# Mutating an antibody Fv against yeast HMS1

The target is the bHLH domain of the probable transcription factor HMS1 from Saccharomyces cerevisiae.

Target sequence: TGRVSHNIIEKKYRSNINDKIEQLRRTVPTLRVAYKKCNDLPITSRDLADLDGLEPATKLNKASILTKSIEYICHL

Starting Fv, numbered sequentially along each chain: VH: EVQLVQSGAEVKKPGSSVKVSCKASGYISSNDIIHWVRQAPGQGLEWIGEIFPKANYINYNQKFKDRATLTVDKSTSTAYMELSSLRSEDTAVYYCARDLDTRRPLSAFDIWGQGTLVTVSS VL: DIQMTQSPSSVSASVGDRVTITCKASQGIFFQLAWYQQKPGKSPKLLIYAFGRRASGVPSRFSDSGSGTDFTLTISSLQPEDFATYFCQQLDTNPLTFGGGTKVEIK

Here is the predicted structure of the unmutated complex.
């Protein structure tokens, strides 16, 4: 029971963190634009305006998402 | 206080064009995004498109792509929406609206023009 | 295109009632949702936008909840001036789309 409970808690924790990482990707302009470009989706006027001189991300892994999020917070 | 003041009501025949103006009174940044929306009588709201003059970027709802033209005259702070090949179903109130200008990745239409009624009838 | 399904289409309520209006997106829009109030003959007025933020001057009786696909606008104690039609709007993906509207009528 202890091993099963531990694995369930770990899986829920990773799922919750992944959800928050995805939320950052959808929020931060440099990440939103990078995602859309990689998936051939149209860029909105809001996306362009929000970049405000920052460069779109080149990678969308967890580390890059966090790095670009910090960059954006410092930019504000 | 910023206001968006639109041109007056128009009555048009099918097949013709209409050009609605939307003038900003008061201060408005060149970074503003202007949207156009219409509302047929007793109906909901339908997005026509957006224009972001700073980036020379215009995006249309595909439904209107071949008939709508959005422009901005920066010298007069006036946005225009032209709709060609008018049909009776284009009868609606046409609104311009400003996208919320924050330093945050948030969007909404915070200022709306008073609306321009365009009636298309034969 | 993202369909915004708004319900109910109309509601009759008394002053002081709690009114809820729901808005469901056909795809996830995260927090990119706005609510507008429109009175007869007038332009829409912004009430609430992303993360439940109220626009300037909007009374605290207006609030929203939800994220992803399911959103709810709540008027905690209906006032006579709240008689209007309410629209939700998604701003995540072009074309930007609105819900069909909910007309709030005073009984």
């Amino acid at each position: 029971t202890g091993r099963v409970s531990h694995n369930i808690i770990e899986k829920k924790y990773r799922s919750n963190i992944n959800d928050k990482i995805e939320q950052l990707r959808r929020t931060v302009p440099t990440l939103r634009v990078a995602y859309k470009k990689c998936n051939d989706l149209p860029i909105t006027s809001r996306d362009l305006a929000d970049l405000d001189g920052l460069e779109p991300a080149t990678k969308l892994n967890k580390a890059s998402i966090l790095t670009k999020s910090i960059e954006y917070i410092c930019h504000l | 206080e910023v206001q968006l003041v639109q041109s007056g009501a128009e009555v048009k025949k099918p097949g013709s064009s209409v050009k609605v103006s939307c003038k900003a009174s008061g201060y408005i940044s060149s970074n503003d995004i202007i949207h156009w929306v219409r509302q047929a009588p007793g109906q909901g709201l339908e997005w026509i498109g957006e224009i972001f003059p700073k980036a020379n970027y215009i995006n249309y709802n595909q439904k209107f792509k071949d008939r709508a033209t959005l422009t901005v005259d920066k010298s007069t702070s006036t946005a225009y929406m032209e709709l060609s090949s008018l049909r009776s179903e284009d009868t609606a109130v046409y609104y311009c609206a400003r996208d919320l200008d924050t330093r945050r990745p948030l969007s909404a239409f915070d200022i709306w023009g008073q609306g321009t009624l365009v009636t298309v009838s034969s | 295109d993202i369909q915004m399904t708004q319900s109910p289409s109309s509601v009759s309520a008394s002053v002081g009632d709690r009114v809820t209006i729901t808005c469901k997106a056909s795809q996830g829009i995260f927090f990119q949702l706005a609510w507008y109030q429109q009175k007869p003959g007038k332009s829409p007025k912004l009430l609430i936008y992303a993360f439940g933020r109220r626009a300037s001057g909007v009374p605290s009786r207006f609030s929203d909840s939800g994220s992803g696909t399911d959103f709810t606008l709540t008027i905690s104690s209906l006032q006579p001036e709240d008689f209007a039609t309410y629209f939700c709007q998604q701003l995540d993906t072009n074309p930007l789309t609105f819900g069909g509207g909910t007309k709030v009528e005073i009984k």

All structures and changes in binding described here come from computation, not from experiment.

## Round 1

What does heavy Asp99→Gln + heavy Arg104→Lys + light Phe31→Asn do? Heavy Asp99 forms a salt bridge with target Arg46, heavy Arg104 grazes target Asp50 and Tyr72, and light Phe31 rests against target Thr27.

Result: The variant is a better predicted binder and becomes the parent sequence. Heavy Gln99 lies against target Arg46, while the other new side chains make no steady contact. Arg46 trades a hydrogen bond with the backbone of heavy Leu100 for one with that of heavy Ser107, and heavy Leu106 now reaches target Arg46 and Asp50. This rearranged CDR-H3 grip may outweigh the lost salt bridge, though no single mutation can be credited.

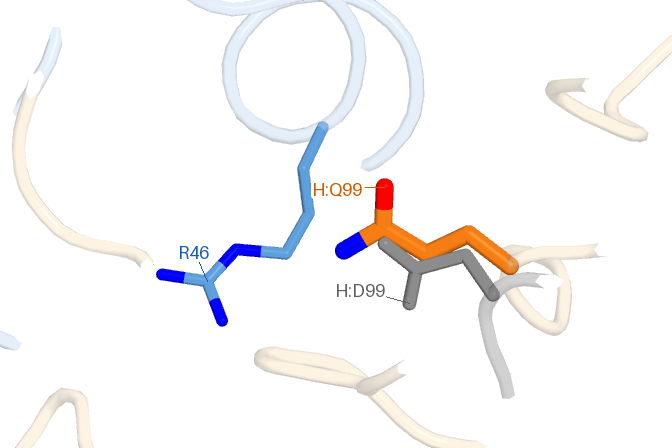
Heavy Asp99→Gln beside target Arg46, with the old side chain in gray, the new one in orange and the target in blue. Only one of the repeated predictions is pictured each time, with dashes for its possible hydrogen bonds; the text follows the consensus of the predictions, so the two can differ.

## Round 2

How does heavy Leu106→Ile + light Gln32→Tyr fare? Heavy Leu106 touches target Arg46 and bonds through its backbone to target Asp50. Light Gln32, in CDR-L1, hydrogen-bonds to the same arginine.

Result: The pair slightly outperforms the parent sequence in silico and is carried forward. Heavy Ile106 has no steady contact, but light Tyr32 hydrogen-bonds to the backbone of target Arg26 and both bonds to and lies against target Arg32. Meanwhile, target Arg46 gains a salt bridge with heavy Asp101 and bonds to the backbones of heavy Asn31 and Gln99. Tyrosine's ring and hydroxyl plausibly suit an arginine-rich patch, with lost contacts offsetting part of the gain.

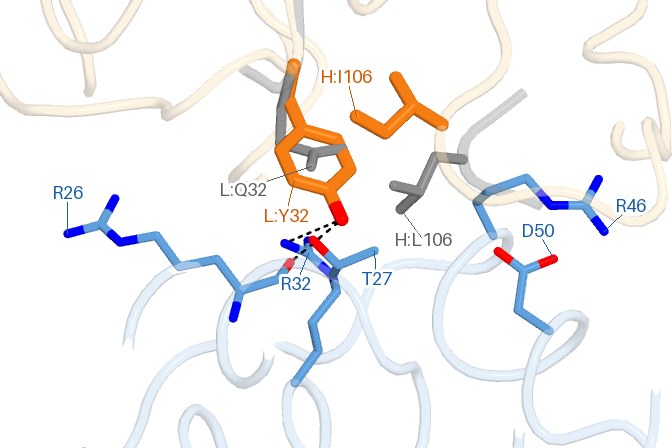
Light Gln32→Tyr + heavy Leu106→Ile with target Arg26, Thr27, Arg32, Arg46 and Asp50.

## Round 3

What follows from heavy Ile33→Leu + heavy Pro105→Thr + light Phe30→Glu? Heavy Ile33 sits against target Ser45 and Arg46, heavy Pro105 against target Thr27 and Tyr72, and light Phe30 against target Gln23 and Arg26.

Result: The combination is predicted to be severely damaging and is dropped. The complex cannot be modelled reliably, so there are no new contacts to interpret. Reshaping one packing residue while making two others polar may remove too much close-fitting surface.

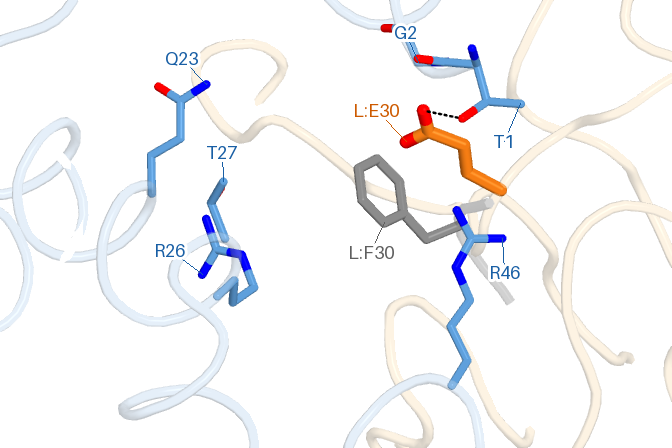
Light Phe30→Glu with target residues including Gln23, Arg26 and Thr27.

## Round 4

Does heavy Ile51→Thr change anything? This CDR-H2 isoleucine only brushes target Ser45.

Result: The mutation is predicted to be neutral, and the parent sequence stays. Threonine is just as peripheral, which probably explains why its added polarity matters little. Elsewhere, light Asp92 loses its bonds to target Arg32 at no evident net cost.

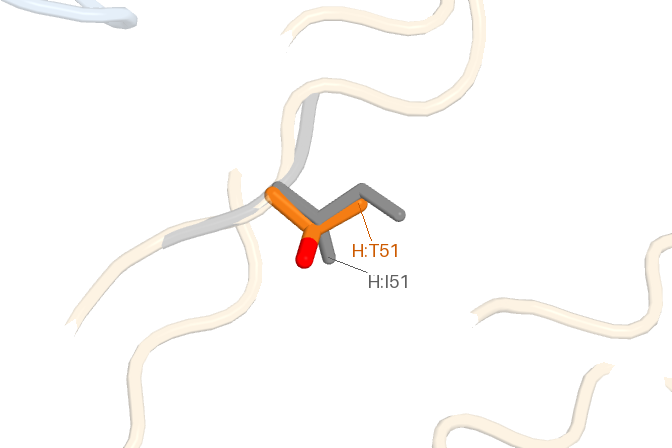
Heavy Ile51→Thr, with no target residue near enough to be drawn.

## Round 5

What is the effect of light Asn94→Leu? The polar asparagine, in CDR-L3, lies against target Thr44.

Result: Leucine is predicted to be beneficial and joins the parent sequence. It contacts target Pro42 as well as Thr44. A medium-sized hydrophobic side chain probably matches the proline ring and the threonine methyl group better than an amide does.

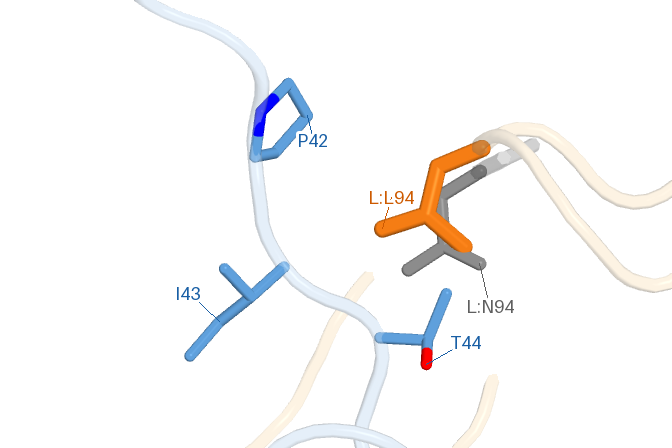
Light Asn94→Leu beside target Pro42, Ile43 and Thr44.

## Round 6

What about light Leu96→Phe, further along the same loop? The leucine has no lasting contact with the target.

Result: Phenylalanine is predicted to be tolerated, with no clear advantage, and is not kept. The larger ring reaches target Thr44, heavy Arg103 engages target Leu76, and heavy Ser107 bonds to target Arg46, while heavy Pro105 leaves target Tyr72. Extra contacts do not necessarily improve predicted binding.

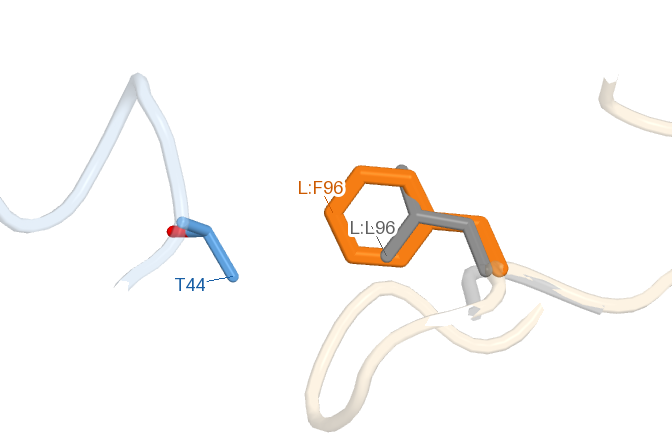
Light Leu96→Phe next to target Thr44.

## Round 7

How does the interface respond to heavy Asn59→Ser? This CDR-H2 asparagine hydrogen-bonds to the backbone of target Ile43.

Result: The variant is a poorer predicted binder, so asparagine stays. Serine only skims target Ile43, and the salt bridge between heavy Asp101 and target Arg46 also disappears. Although serine can donate a hydrogen bond, it is probably too short to reach this backbone.

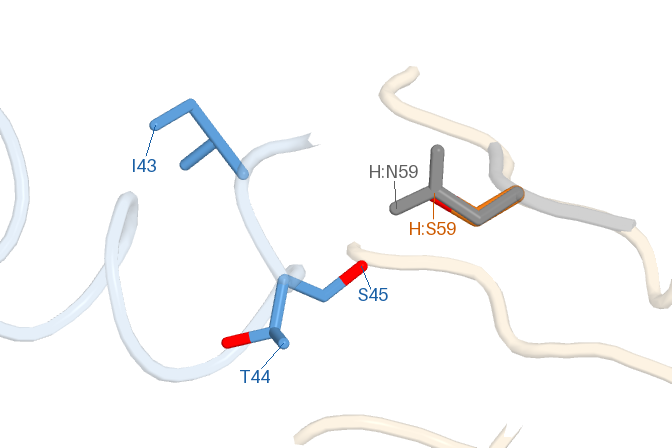
Heavy Asn59→Ser with target Ile43, Thr44 and Ser45.

## Round 8

Where does heavy Phe52→Tyr + light Tyr32→Gln + light Leu94→Asn lead? Heavy Phe52 covers target Leu48 and Ala49. Light Tyr32 bonds to target Arg26 and Arg32, and light Leu94 meets target Pro42 and Thr44.

Result: This set underperforms in silico by a wide margin and is discarded. Heavy Tyr52 keeps the old contacts and adds target Ser45, but light Gln32 has no steady partner and light Phe30 loses target Gln23. Light Asn94 still touches both target Pro42 and Thr44, suggesting that leucine's advantage lies in hydrophobicity more than reach. The two light-chain reversions are plausible causes, though heavy Tyr52 cannot be cleared.

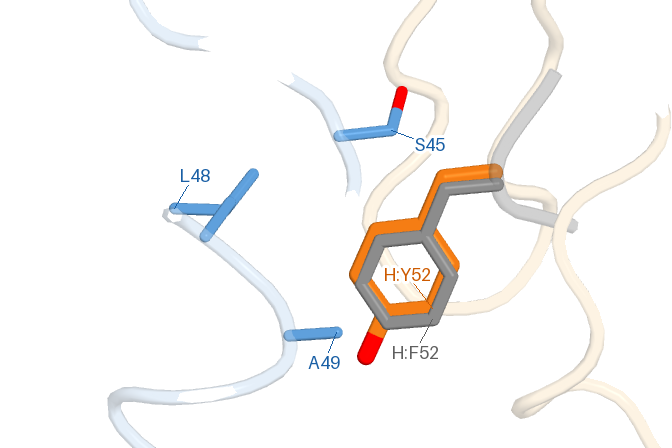
Heavy Phe52→Tyr with target Ser45, Leu48 and Ala49.

## Round 9

Does heavy Asp32→Gln make a difference? The CDR-H1 aspartate has only marginal contact with target Arg46.

Result: The mutation is expected neither to help nor to hurt, and is not adopted. Glutamine makes no steady contact. Target Arg46 loses its bonds to the backbones of heavy Asn31 and Leu100, but new packing, including heavy Glu50 against target Thr44 and heavy Phe52 against target Ser45, may compensate.

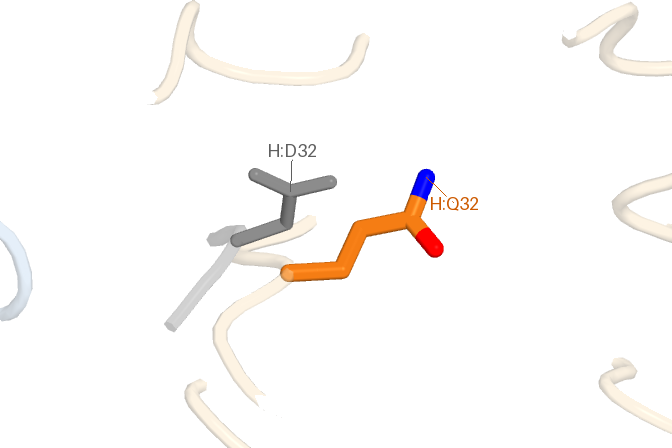
Heavy Asp32→Gln, with the old binder superimposed on the new pose and no target residue close enough to show.

## Round 10

What comes of heavy Ile33→Met + heavy Tyr57→Phe + light Asp92→Trp? Heavy Ile33 contacts target Ser45 and Arg46. Heavy Tyr57 lies along target Ile43, Ser45 and Leu48 and hydrogen-bonds to the Ile43 backbone. Light Asp92 forms a salt bridge with target Arg32 and bonds through its backbone to target Lys36.

Result: Together they are predicted to be strongly deleterious, and the parent sequence stands. Heavy Met33 keeps the same partners, but both heavy Phe57 and heavy Asn59 now lack a bond to target Ile43. Light Trp92 retains its backbone bond and spreads over target Arg26, Arg32, Tyr35, Lys36 and Leu41, at the price of the salt bridge. The added surface apparently cannot repay the lost polar interactions.

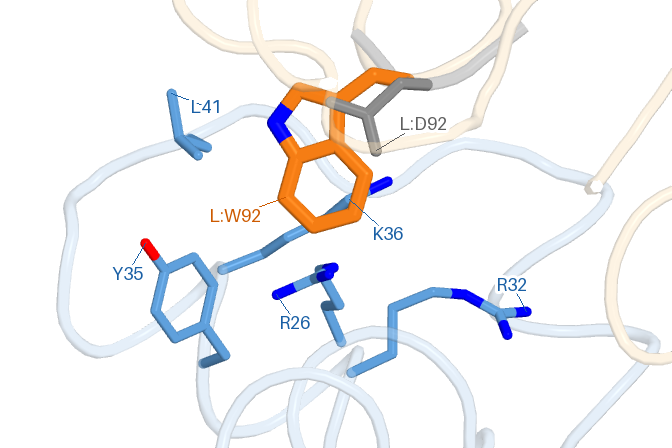
Light Asp92→Trp among target Arg26, Arg32, Tyr35, Lys36 and Leu41.

## Round 11

What happens with heavy Ser107→Thr? This CDR-H3 serine sits at the fringe of target Arg46.

Result: Threonine performs about level with the parent sequence in silico and is not retained. It is equally marginal to Arg46, so the extra methyl group probably has little to do. Nearby, heavy Arg103 picks up target His75 and Leu76, while heavy Asn31 and Pro105 lose target Arg46 and Tyr72, respectively.

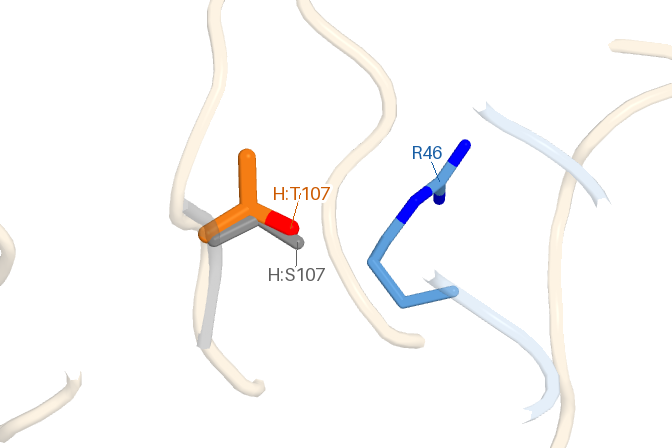
Heavy Ser107→Thr near target Arg46.

## Round 12

How does heavy Glu50→Gln + heavy Tyr57→Glu play out? Heavy Glu50 hydrogen-bonds to both the side chain and the backbone of target Ser45. Heavy Tyr57 bonds to the backbone of target Ile43 and covers Ser45 and Leu48.

Result: The pair is expected to hurt greatly and is rejected. No trustworthy bound structure emerges, so any explanation is tentative. Glutamine replaces a charged hydrogen-bond acceptor with a neutral amide, and glutamate offers neither tyrosine's ring nor its donor hydroxyl.

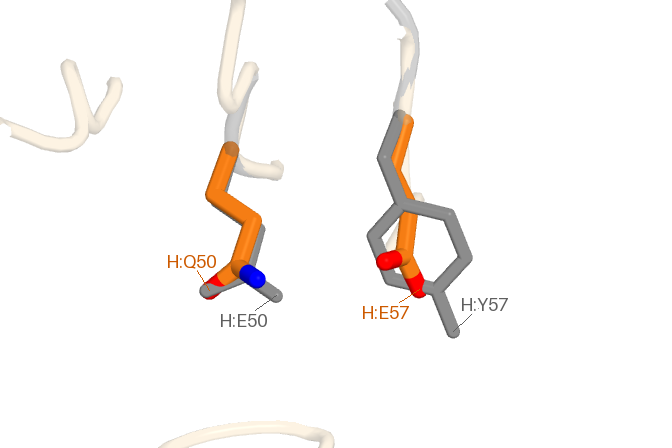
Heavy Glu50→Gln + heavy Tyr57→Glu, with the old binder overlaid on the new pose and no target residue within drawing range.

## Round 13

What does heavy Ile33→Ser + light Gly28→Asp + light Leu94→Trp bring? Heavy Ile33 leans on target Ser45 and Arg46, light Gly28 just reaches target Arg26, and light Leu94 rests on target Pro42 and Thr44.

Result: The variant is a far poorer predicted binder and is set aside. Its placement is too uncertain for contacts to explain why. Serine may leave a gap where isoleucine sits, or tryptophan may be too bulky for leucine's spot.

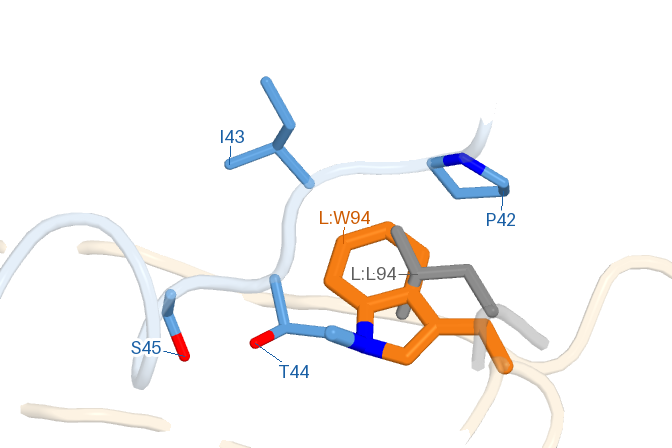
Light Leu94→Trp with target Pro42, Ile43, Thr44 and Ser45.

## Round 14

How does heavy Asn59→Lys + heavy Ser107→Tyr compare with the parent sequence? Heavy Asn59 bonds to the backbone of target Ile43, while heavy Ser107 hardly meets target Arg46.

Result: These mutations are predicted to be highly damaging, and neither is kept. No dependable binding geometry is found. The long, charged lysine may fail to reproduce asparagine's bond, and tyrosine may crowd the loop around target Arg46, but the two effects cannot be separated.

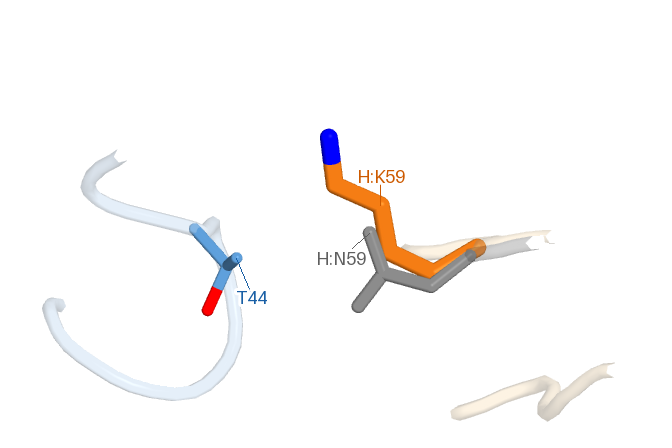
Heavy Asn59→Lys near target Thr44, with the old binder superimposed on the new pose.

## The resulting design

The best design comes from round 5. It carries heavy Asp99→Gln + Arg104→Lys + Leu106→Ile and light Phe31→Asn + Gln32→Tyr + Asn94→Leu. It is a far better predicted binder than the starting Fv, and its interface is modelled with moderate confidence.

Final sequence: VH: EVQLVQSGAEVKKPGSSVKVSCKASGYISSNDIIHWVRQAPGQGLEWIGEIFPKANYINYNQKFKDRATLTVDKSTSTAYMELSSLRSEDTAVYYCARQLDTRKPISAFDIWGQGTLVTVSS VL: DIQMTQSPSSVSASVGDRVTITCKASQGIFNYLAWYQQKPGKSPKLLIYAFGRRASGVPSRFSDSGSGTDFTLTISSLQPEDFATYFCQQLDTLPLTFGGGTKVEIK

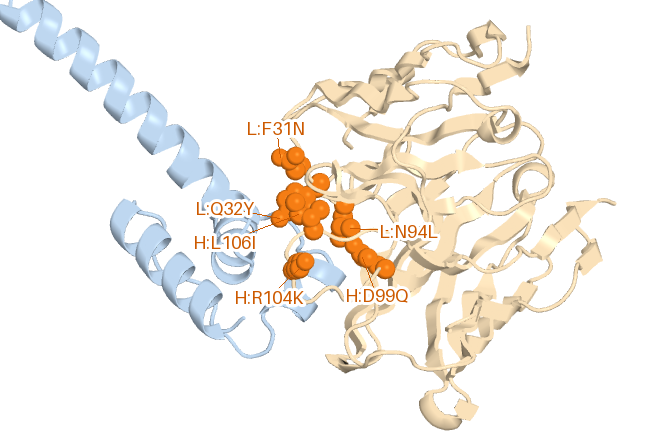
The whole final complex, with the target in pale blue, the binder in pale orange and side chains that differ from the start as orange spheres.

## What HMS1 wants from a binder

Along target Pro42 to Ala49, the predictions favor hydrogen bonds flanked by hydrophobic packing. Single mutations support a medium-sized nonpolar residue at light 94 and an asparagine at heavy 59 that reaches the target Ile43 backbone. The models also point to a carboxylate at heavy 50 for target Ser45, tyrosine at heavy 57, isoleucine at heavy 33 and an aromatic ring at heavy 52, though these positions change only in combinations. Target Arg46 is held by heavy Gln99, the charge of heavy Asp101 and the backbones of heavy Asn31 and Leu100.

On the helical patch around target Arg26 and Arg32, the favored partners are aromatic light Phe30, hydrogen-bonding light Tyr32 and acidic light Asp92, with heavy Pro105 covering target Thr27 and Tyr72.

The predictions argue against shortening heavy Asn59 and, less directly, against making packing residues polar or trading hydrogen bonds and salt bridges for bulk. They show little to gain from modest changes at peripheral heavy 32, 51 and 107 or light 96.